The target was retinol-binding protein 2, a small intracellular carrier of retinol.

Target sequence: MTRDQNGTWEMESNENFEGYMKALDIDFATRKIAVRLTQTKVIDQDGDNFKTKTTSTFRNYDVDFTVGVEFDEYTKSLDNRHVKALVTWEGDVLVCVQKGEKENRGWKQWIEGDKLYLELTCGDQVCRQVFKKK

Starting minibinder, 91 residues: SNYIMTPKDRKIRKKDMKIIKKLKKLIYRLRKEGKITKALFRLLKIILDLANADENVGHIEGFMKIFREVLRDFLPNDPNVLQQLLDIANQ

Co-folded model of the target and the binder:
């Protein structure tokens, strides 16, 4: 296991992204379009400082954070909500809690071999994404 | 959810299908001529295919709204080509 998540990661699978988006009240047309697209994630990590960019042809989402430091997150181009986000390490798993309107919202991100795993949670919905290093 | 198509909705959908057909022909031509990128073509095609396959007028309008948004986002890159698509999409 490693805490080094640096790299350019190309989406390989995307399980239950529809359910996750529906829990966030994302509109029907956006959900149907988004599930058909491959995402790319670029992680620029220096210790506990992360600069992340998630891109597709349709929409992009950038978020920067420092592990252990709570920050204001605006989920621009996703569900357009303001949350208080806190990222911590649980072993070698990067764990985020996003406090706001939606209950049980957050994510977990970790490395296994040459793959990056991302688990997105909102309410009772869990989306599981797998990315392969380019 | 269950969608029931009224005579008014059927007429609206028929008009929408004509617009979608024109747009599909044009994006294929533009891609063949190299006037739009492969990535943009794929996105526009996905949106039009979803709109074309749906029977719910509200869903179709949602897809077409996003189609127009995508064109506006890319417009600074190729104003003449993308404006042509927008003009048809706004009919």
């Amino acid at each position: 296991m490693t805490r080094d998540q640096n790299g350019t990661w190309e989406m390989e699978s995307n399980e239950n992204f529809e359910g996750y988006m529906k829990a966030l009240d994302i509109d029907f047309a956006t959900r149907k379009i988004a599930v058909r697209l491959t995402q790319t994630k670029v992680i620029d990590q220096d210790g506990d400082n992360f600069k992340t960019k998630t891109t597709s042809t349709f929409r992009n989402y950038d978020v920067d954070f420092t592990v252990g430091v709570e920050f204001d997150e605006y989920t621009k181009s996703l569900d357009n909500r303001h949350v208080k986000a806190l990222v911590t390490w649980e072993g070698d798993v990067l764990v985020c809690v996003q406090k706001g309107e939606k209950e049980n919202r957050g994510w977990k991100q970790w490395i296994e071999g040459d793959k990056l795993y991302l688990e997105l949670t909102c309410g009772d919905q869990v989306c599981r994404q797998v990315f392969k290093k380019k | 959810s269950n969608y029931i198509m009224t005579p008014k909705d059927r007429k609206i959908r028929k008009k929408d299908m004509k617009i979608i057909k024109k747009l599909k022909k044009l994006i294929y031509r533009l891609r063949k001529e190299g006037k739009i990128t492969k990535a943009l073509f794929r996105l526009l095609k996905i949106i039009l295919d979803l709109a074309n396959a749906d029977e719910n007028v509200g869903h179709i309008e949602g897809f077409m709204k996003i189609f127009r948004e995508v064109l506006r986002d890319f417009l600074p890159n190729d104003p003449n080509v993308l404006q042509q698509l927008l003009d048809i999409a706004n009919q």

The site comprised a helical stretch of the target (Phe28, Ala29, Thr30, Lys32, Ile33, Arg36) and nearby loop residues (Asp27, Leu37, Thr57, Phe58). The starting binder faced it with Leu43, Ile46, Ile47 and Leu50 from helix 2, and His59, Phe63, Ile66 and Val70 from helix 3.

All structures and changes in binding were predicted, not measured. Each step edited the parent, meaning the best design so far.

## Step 1: Leu43Ile + Phe63His + Glu69Asn

The prediction was that Leu43Ile + Phe63His + Glu69Asn weakened binding greatly. No reliable bound arrangement emerged. In the parent, Leu43 had rested on target Leu37, Thr57 and Phe58, Phe63 had covered target Phe28, Ala29, Lys32 and Ile33, and Glu69 had grazed target Arg59. Disturbed nonpolar packing was a plausible cause, though no single edit could be blamed. The parent stayed.

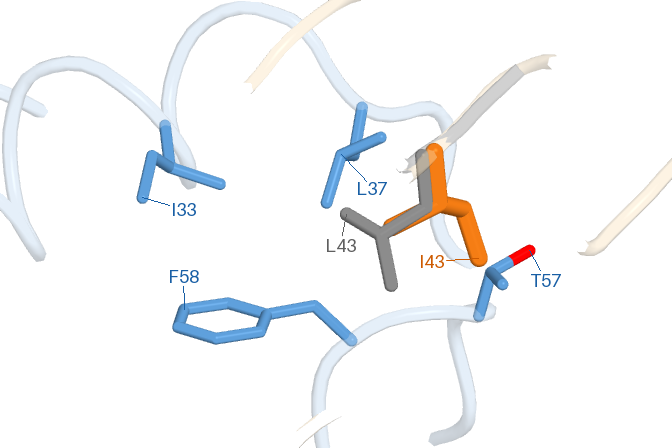
Leu43Ile overlaid on the parent's pose near target Ile33, Leu37, Thr57 and Phe58, with the old side chain gray, the new one orange and target residues blue. Dashes in these pictures mark polar contacts in a single prediction; the text follows the consensus of the predictions, so the two can differ.

## Step 2: Phe63Leu

With Phe63Leu made, the binder was predicted to bind worse. Leucine kept target Ala29 but lost Phe28, Lys32 and Ile33. Elsewhere, binder Asn56 met target Phe28, and binder Ile66 left target Thr30. Hydrophobicity alone apparently could not replace the ring's broad surface, and the edit was dropped.

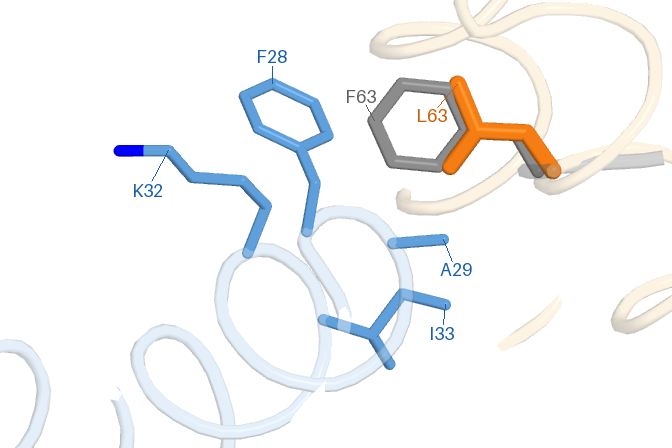
Phe63Leu with target Phe28, Ala29, Lys32 and Ile33.

## Step 3: Met5Pro + Arg42Lys + Glu69Gln

As for Met5Pro + Arg42Lys + Glu69Gln, the binder ended up with better predicted binding and became the parent. Binder positions 5, in a loop, and 42, in helix 2, had no lasting target contact before or after. In helix 3, Gln69 lost the glutamate's faint touch on target Arg59. The contacts did not explain the gain, and no edit was tested alone.

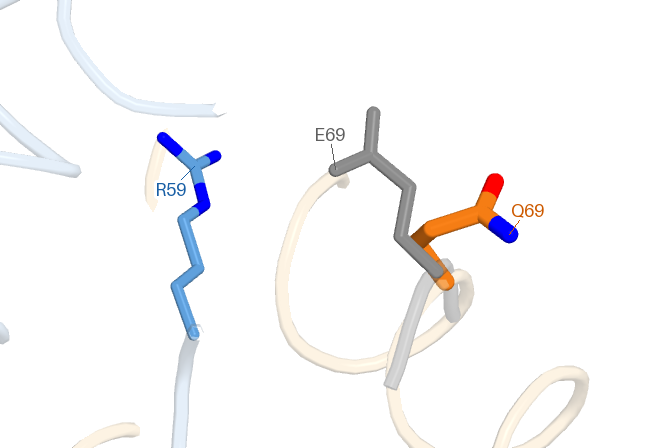
Glu69Gln with target Arg59.

## Step 4: Phe63Val

Phe63Val was predicted to weaken binding sharply and was discarded. Where the parent's ring had spanned target Phe28, Ala29, Lys32 and Ile33, the variant could not be placed with confidence. Valine was probably too short to cover that patch, and it also suits helices less well.

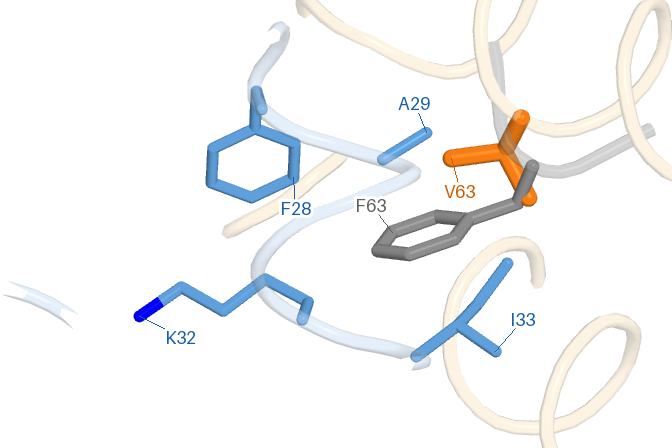
Phe63Val with target Phe28, Ala29, Lys32 and Ile33.

## Step 5: Phe63Met

When Phe63Met was made, the modelled binder bound worse. Methionine still reached target Phe28, Ala29 and Lys32, but missed Ile33. Its long, flexible chain seemed only a partial substitute for a flat ring, so the parent kept Phe63.

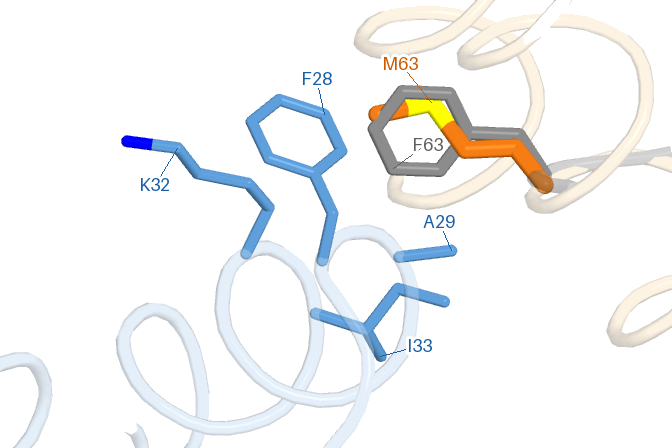
Phe63Met with target Phe28, Ala29, Lys32 and Ile33.

## Step 6: Leu50Gln + Asp54Met + His59Leu

For Leu50Gln + Asp54Met + His59Leu, computed binding came out far worse. Binder Leu50 had nestled against target Lys32, Ile33 and Arg36, whereas glutamine only skimmed Lys32 and Arg36. Binder loop position 54 still grazed target Phe28, and Leu59 leaned on that ring as histidine had. The contacts pointed toward lost nonpolar packing at position 50, without isolating it. None of the edits was kept.

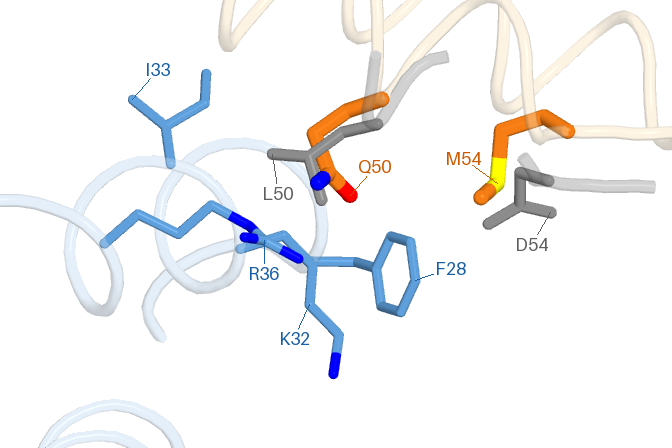
Leu50Gln and Asp54Met with target Phe28, Lys32, Ile33 and Arg36.

## Step 7: Phe63Asp

The prediction for Phe63Asp was much weaker binding, and it was rejected. No trustworthy complex formed. A short, charged side chain would likely lose the ring's coverage of target Phe28, Ala29, Lys32 and Ile33, and shedding its water there would be costly.

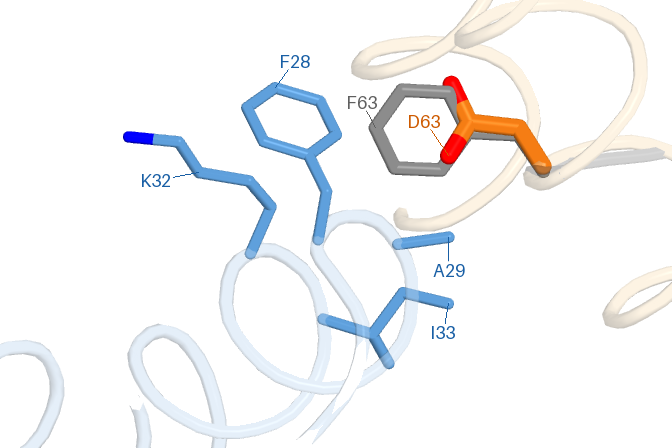
Phe63Asp overlaid on the parent's pose, with target Phe28, Ala29, Lys32 and Ile33.

## Step 8: Ile47Trp

With Ile47Trp in place, the binder was expected to bind far worse. Isoleucine had sat firmly on target Ile33, which the larger tryptophan hardly met, although binder Asn56 gained contact with target Phe28. The indole probably fitted the space poorly. The parent was unchanged.

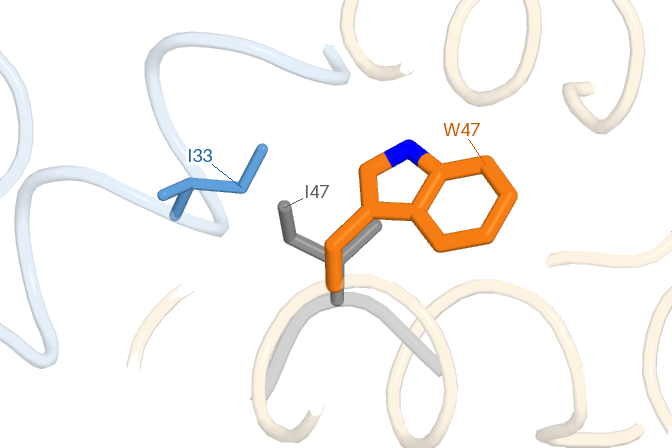
Ile47Trp with target Ile33.

## Step 9: Ile46Trp

As for Ile46Trp, predicted binding ended up far worse, and the edit was dropped. Binder Ile46 had lain against target Arg36, whose long side chain offers nonpolar surface despite its charged tip. The variant had no dependable placement, so crowding by tryptophan remained only an inference.

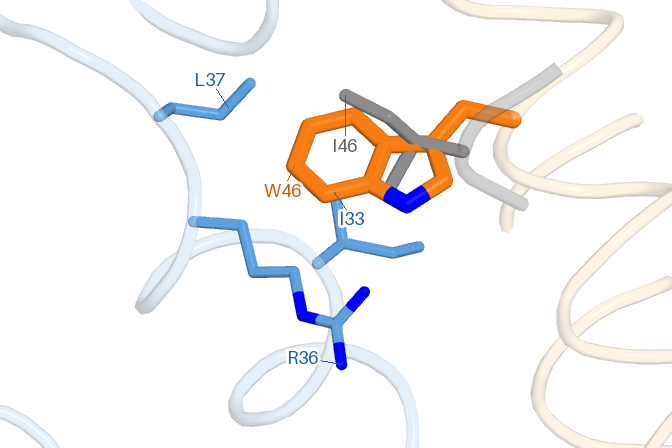
Ile46Trp with target Ile33, Arg36 and Leu37.

## Step 10: Ile66Phe

Ile66Phe was computed to weaken binding. Isoleucine had fitted among target Ala29, Thr30, Ile33 and Phe58, and phenylalanine retained all but Ala29. The ring reached nothing new and may have been too bulky where the target's helix met its loop. The parent kept Ile66.

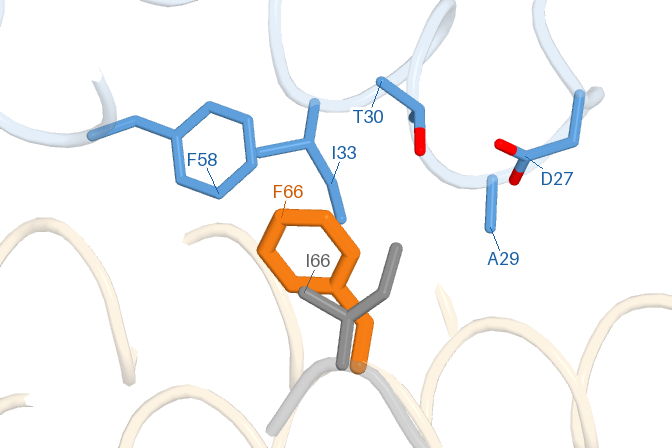
Ile66Phe with target Asp27, Ala29, Thr30, Ile33 and Phe58.

## Step 11: Ile46Val + Ile47Gln + Asp54Leu

Once Ile46Val + Ile47Gln + Asp54Leu was made, the binder was predicted to bind far worse. Its position on the target became uncertain. The edits shortened the side chain on target Arg36, made the one on target Ile33 polar, and removed a charge near target Phe28. Any could have contributed, and all were discarded.

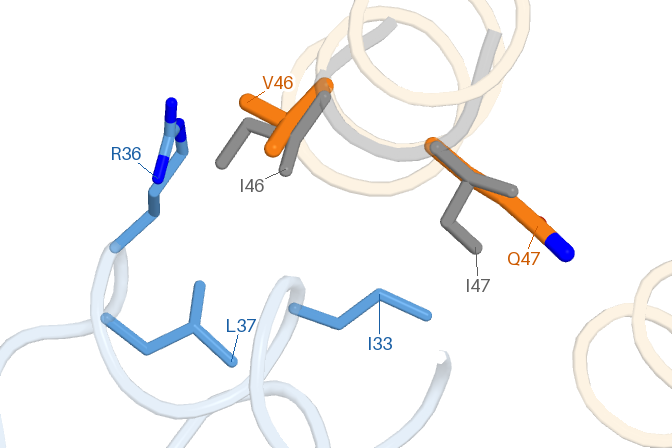
Ile46Val and Ile47Gln overlaid on the parent's pose, with target Ile33, Arg36 and Leu37.

## Step 12: Asp78Lys

For Asp78Lys, modelled binding came out better, and the variant became the parent. Neither side chain at this binder loop position held a stable target contact. Reversing the charge might have altered longer-range electrostatics or the loop itself, but the contacts offered no explanation.

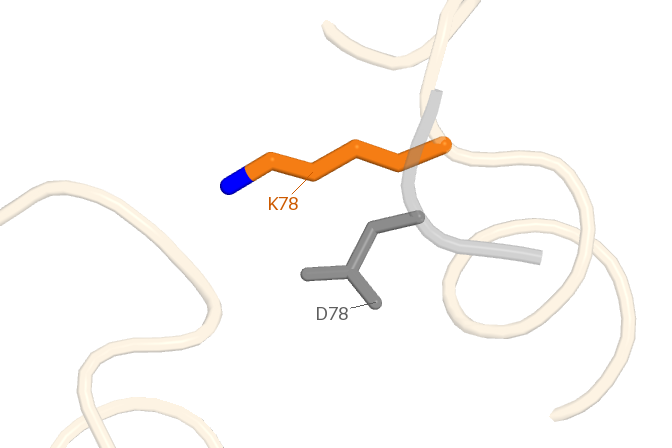
Asp78Lys, with no target residue near enough to draw.

## Step 13: Phe74Glu

The expectation from modelling was that Phe74Glu weakened binding. Binder Phe74, in helix 3, had brushed target Thr57. Glutamate made no persistent contact, while binder Asn56 picked up target Phe28. A carboxylate apparently found no partner on the target's loop, and the edit was not kept.

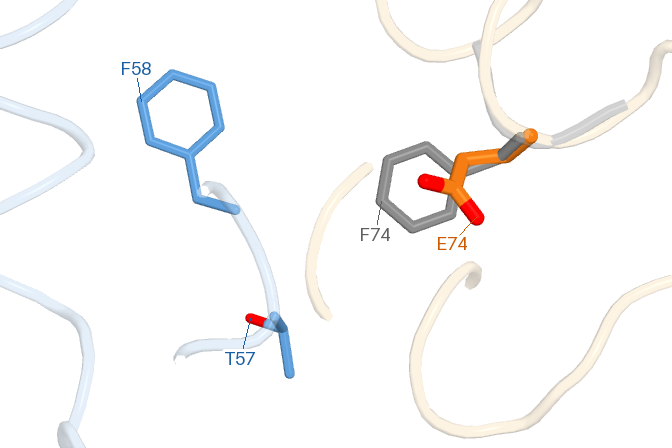
Phe74Glu with target Thr57 and Phe58.

## Step 14: Ile66Tyr

With Ile66Tyr made, the binder was predicted to bind far worse. Yet tyrosine kept target Ala29, Thr30, Ile33 and Phe58, added Asp27, and hydrogen-bonded to Asp27 and Thr30. The contacts alone did not account for the loss. As with phenylalanine, bulk may have strained the fit, with burial of the hydroxyl perhaps adding a cost. The parent stayed.

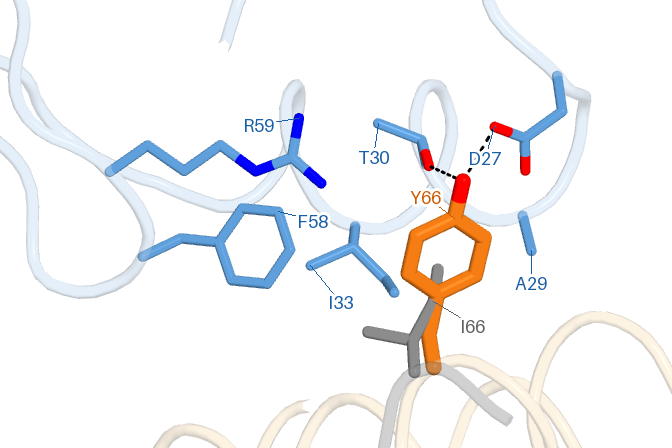
Ile66Tyr with target Asp27, Ala29, Thr30, Ile33, Phe58 and Arg59.

## Step 15: Phe74Arg

As for Phe74Arg, the binder ended up with better computed binding. A glancing contact with target Thr57 gave way to hydrogen bonds to the backbone of target Thr57 and Phe58. Arginine can donate hydrogen bonds to backbone carbonyls, unlike phenylalanine or glutamate, which plausibly explained the gain. This variant became the parent.

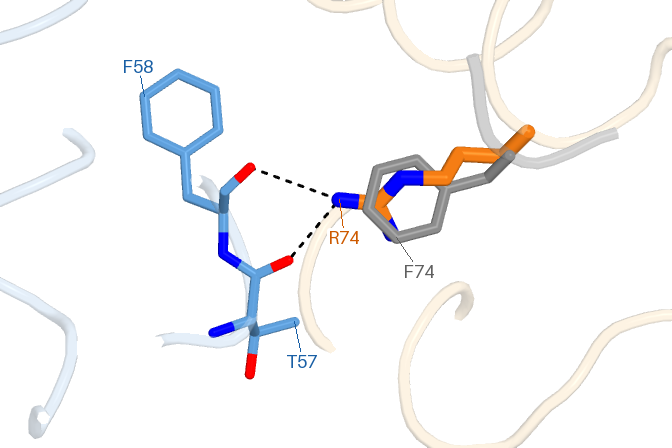
Phe74Arg with target Thr57 and Phe58.

## Step 16: Arg74His

Arg74His was predicted to leave binding about unchanged. Histidine kept the backbone hydrogen bond to target Thr57 and lost that to Phe58, while binder Val70 gained packing against Phe58. This suggested that hydrogen bonding to the loop mattered more than a full positive charge. The parent retained Arg74.

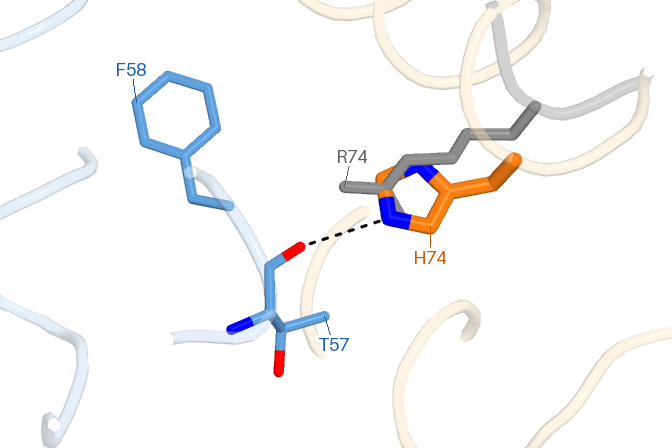
Arg74His with target Thr57 and Phe58.

## Step 17: Leu50Pro

When Leu50Pro was made, the modelled binder bound far worse. Proline held target Arg36 but lost Lys32 and Ile33. New contacts, from binder Ile46 to target Ile33 and binder Asn56 to target Phe28, did not compensate. Proline has little reach and no backbone amide hydrogen, so it probably both thinned the packing and distorted helix 2. It was rejected.

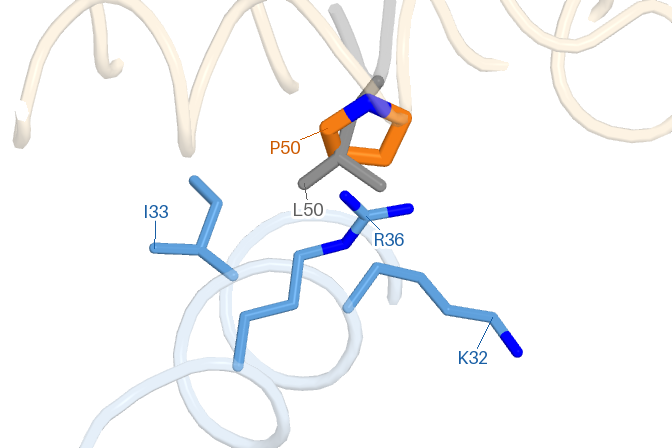
Leu50Pro with target Lys32, Ile33 and Arg36.

## Step 18: Ile47Glu + Gly62Ala + Arg74Met

For Ile47Glu + Gly62Ala + Arg74Met, predicted binding came out far worse. No convincing bound structure remained. The edits put a charge where the binder had covered target Ile33, added a methyl where helix 3 had skimmed target Ala29, and removed the donor to the target's Thr57 and Phe58 backbone. Their effects could not be separated, and none was carried forward.

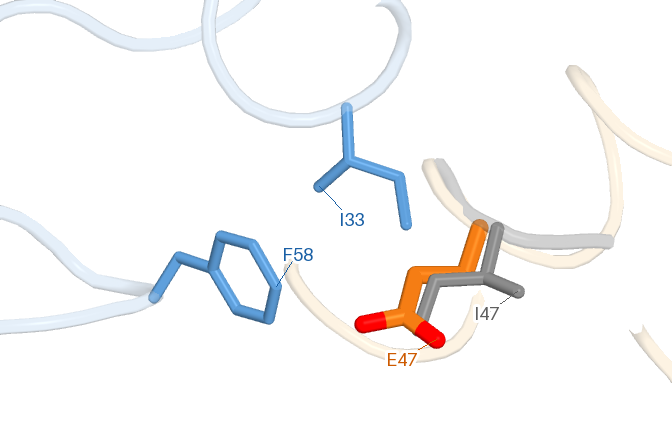
Ile47Glu overlaid on the parent's pose, with target Ile33 and Phe58.

## Step 19: Ile66Thr

The prediction was that Ile66Thr left binding much the same. Threonine gave up target Ala29 and Thr30 but held Ile33 and Phe58. It branches like isoleucine, so compact shape seemed more important here than extensive contact, consistent with both aromatic variants. The parent kept Ile66.

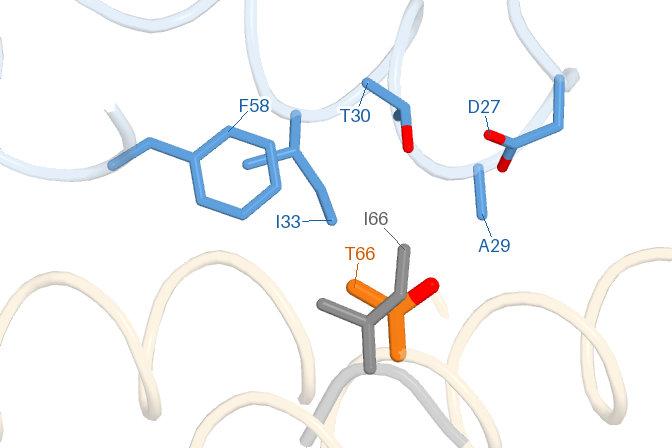
Ile66Thr with target Asp27, Ala29, Thr30, Ile33 and Phe58.

## Final design

The best design came from step 15 and carried Met5Pro + Arg42Lys + Glu69Gln + Phe74Arg + Asp78Lys. It was predicted to bind far better than the start, with a confidently modelled interface.

Final sequence: SNYIPTPKDRKIRKKDMKIIKKLKKLIYRLRKEGKITKALFKLLKIILDLANADENVGHIEGFMKIFRQVLRDRLPNKPNVLQQLLDIANQ

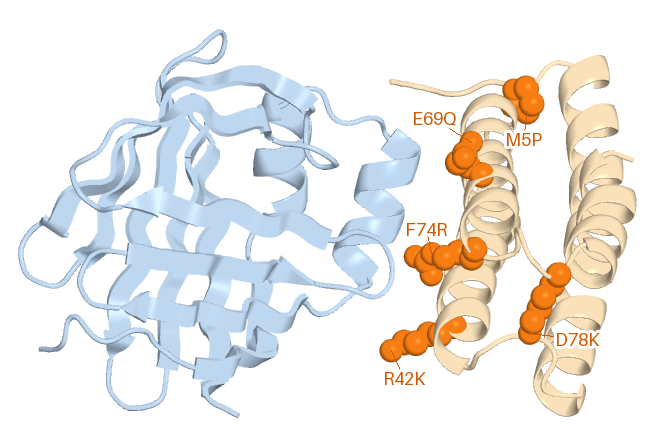
The whole final complex, with the target pale blue, the binder pale orange and side chains that differ from the start as orange spheres.

## What this target wanted

The predictions favored a nonpolar binder face centred on target Ile33. In helix 2, this meant medium-sized aliphatic side chains: Leu43 on target Phe58, Ile46 on target Arg36, Ile47 on target Ile33, and Leu50 across target Lys32, Ile33 and Arg36. In helix 3, His59 met target Phe28, and Phe63 outperformed every replacement tried against the target's helix. Binder Leu43 and His59 were never edited alone, so their requirements stayed open.

Binder position 66 did best with a compact, branched side chain, either isoleucine or threonine. Position 74 did best with arginine or histidine, able to hydrogen-bond to the target's loop backbone around Thr57. Lys78 and the combined edits at binder positions 5, 42 and 69 also helped, for reasons the contacts did not reveal.

The predictions argued against tryptophan at binder positions 46 and 47, aromatic rings at 66, proline at 50, aliphatic substitutes at 63, and acidic residues at 63 or 74. Polar side chains at 47 and 50 also looked unfavorable, though they were tried only alongside other edits.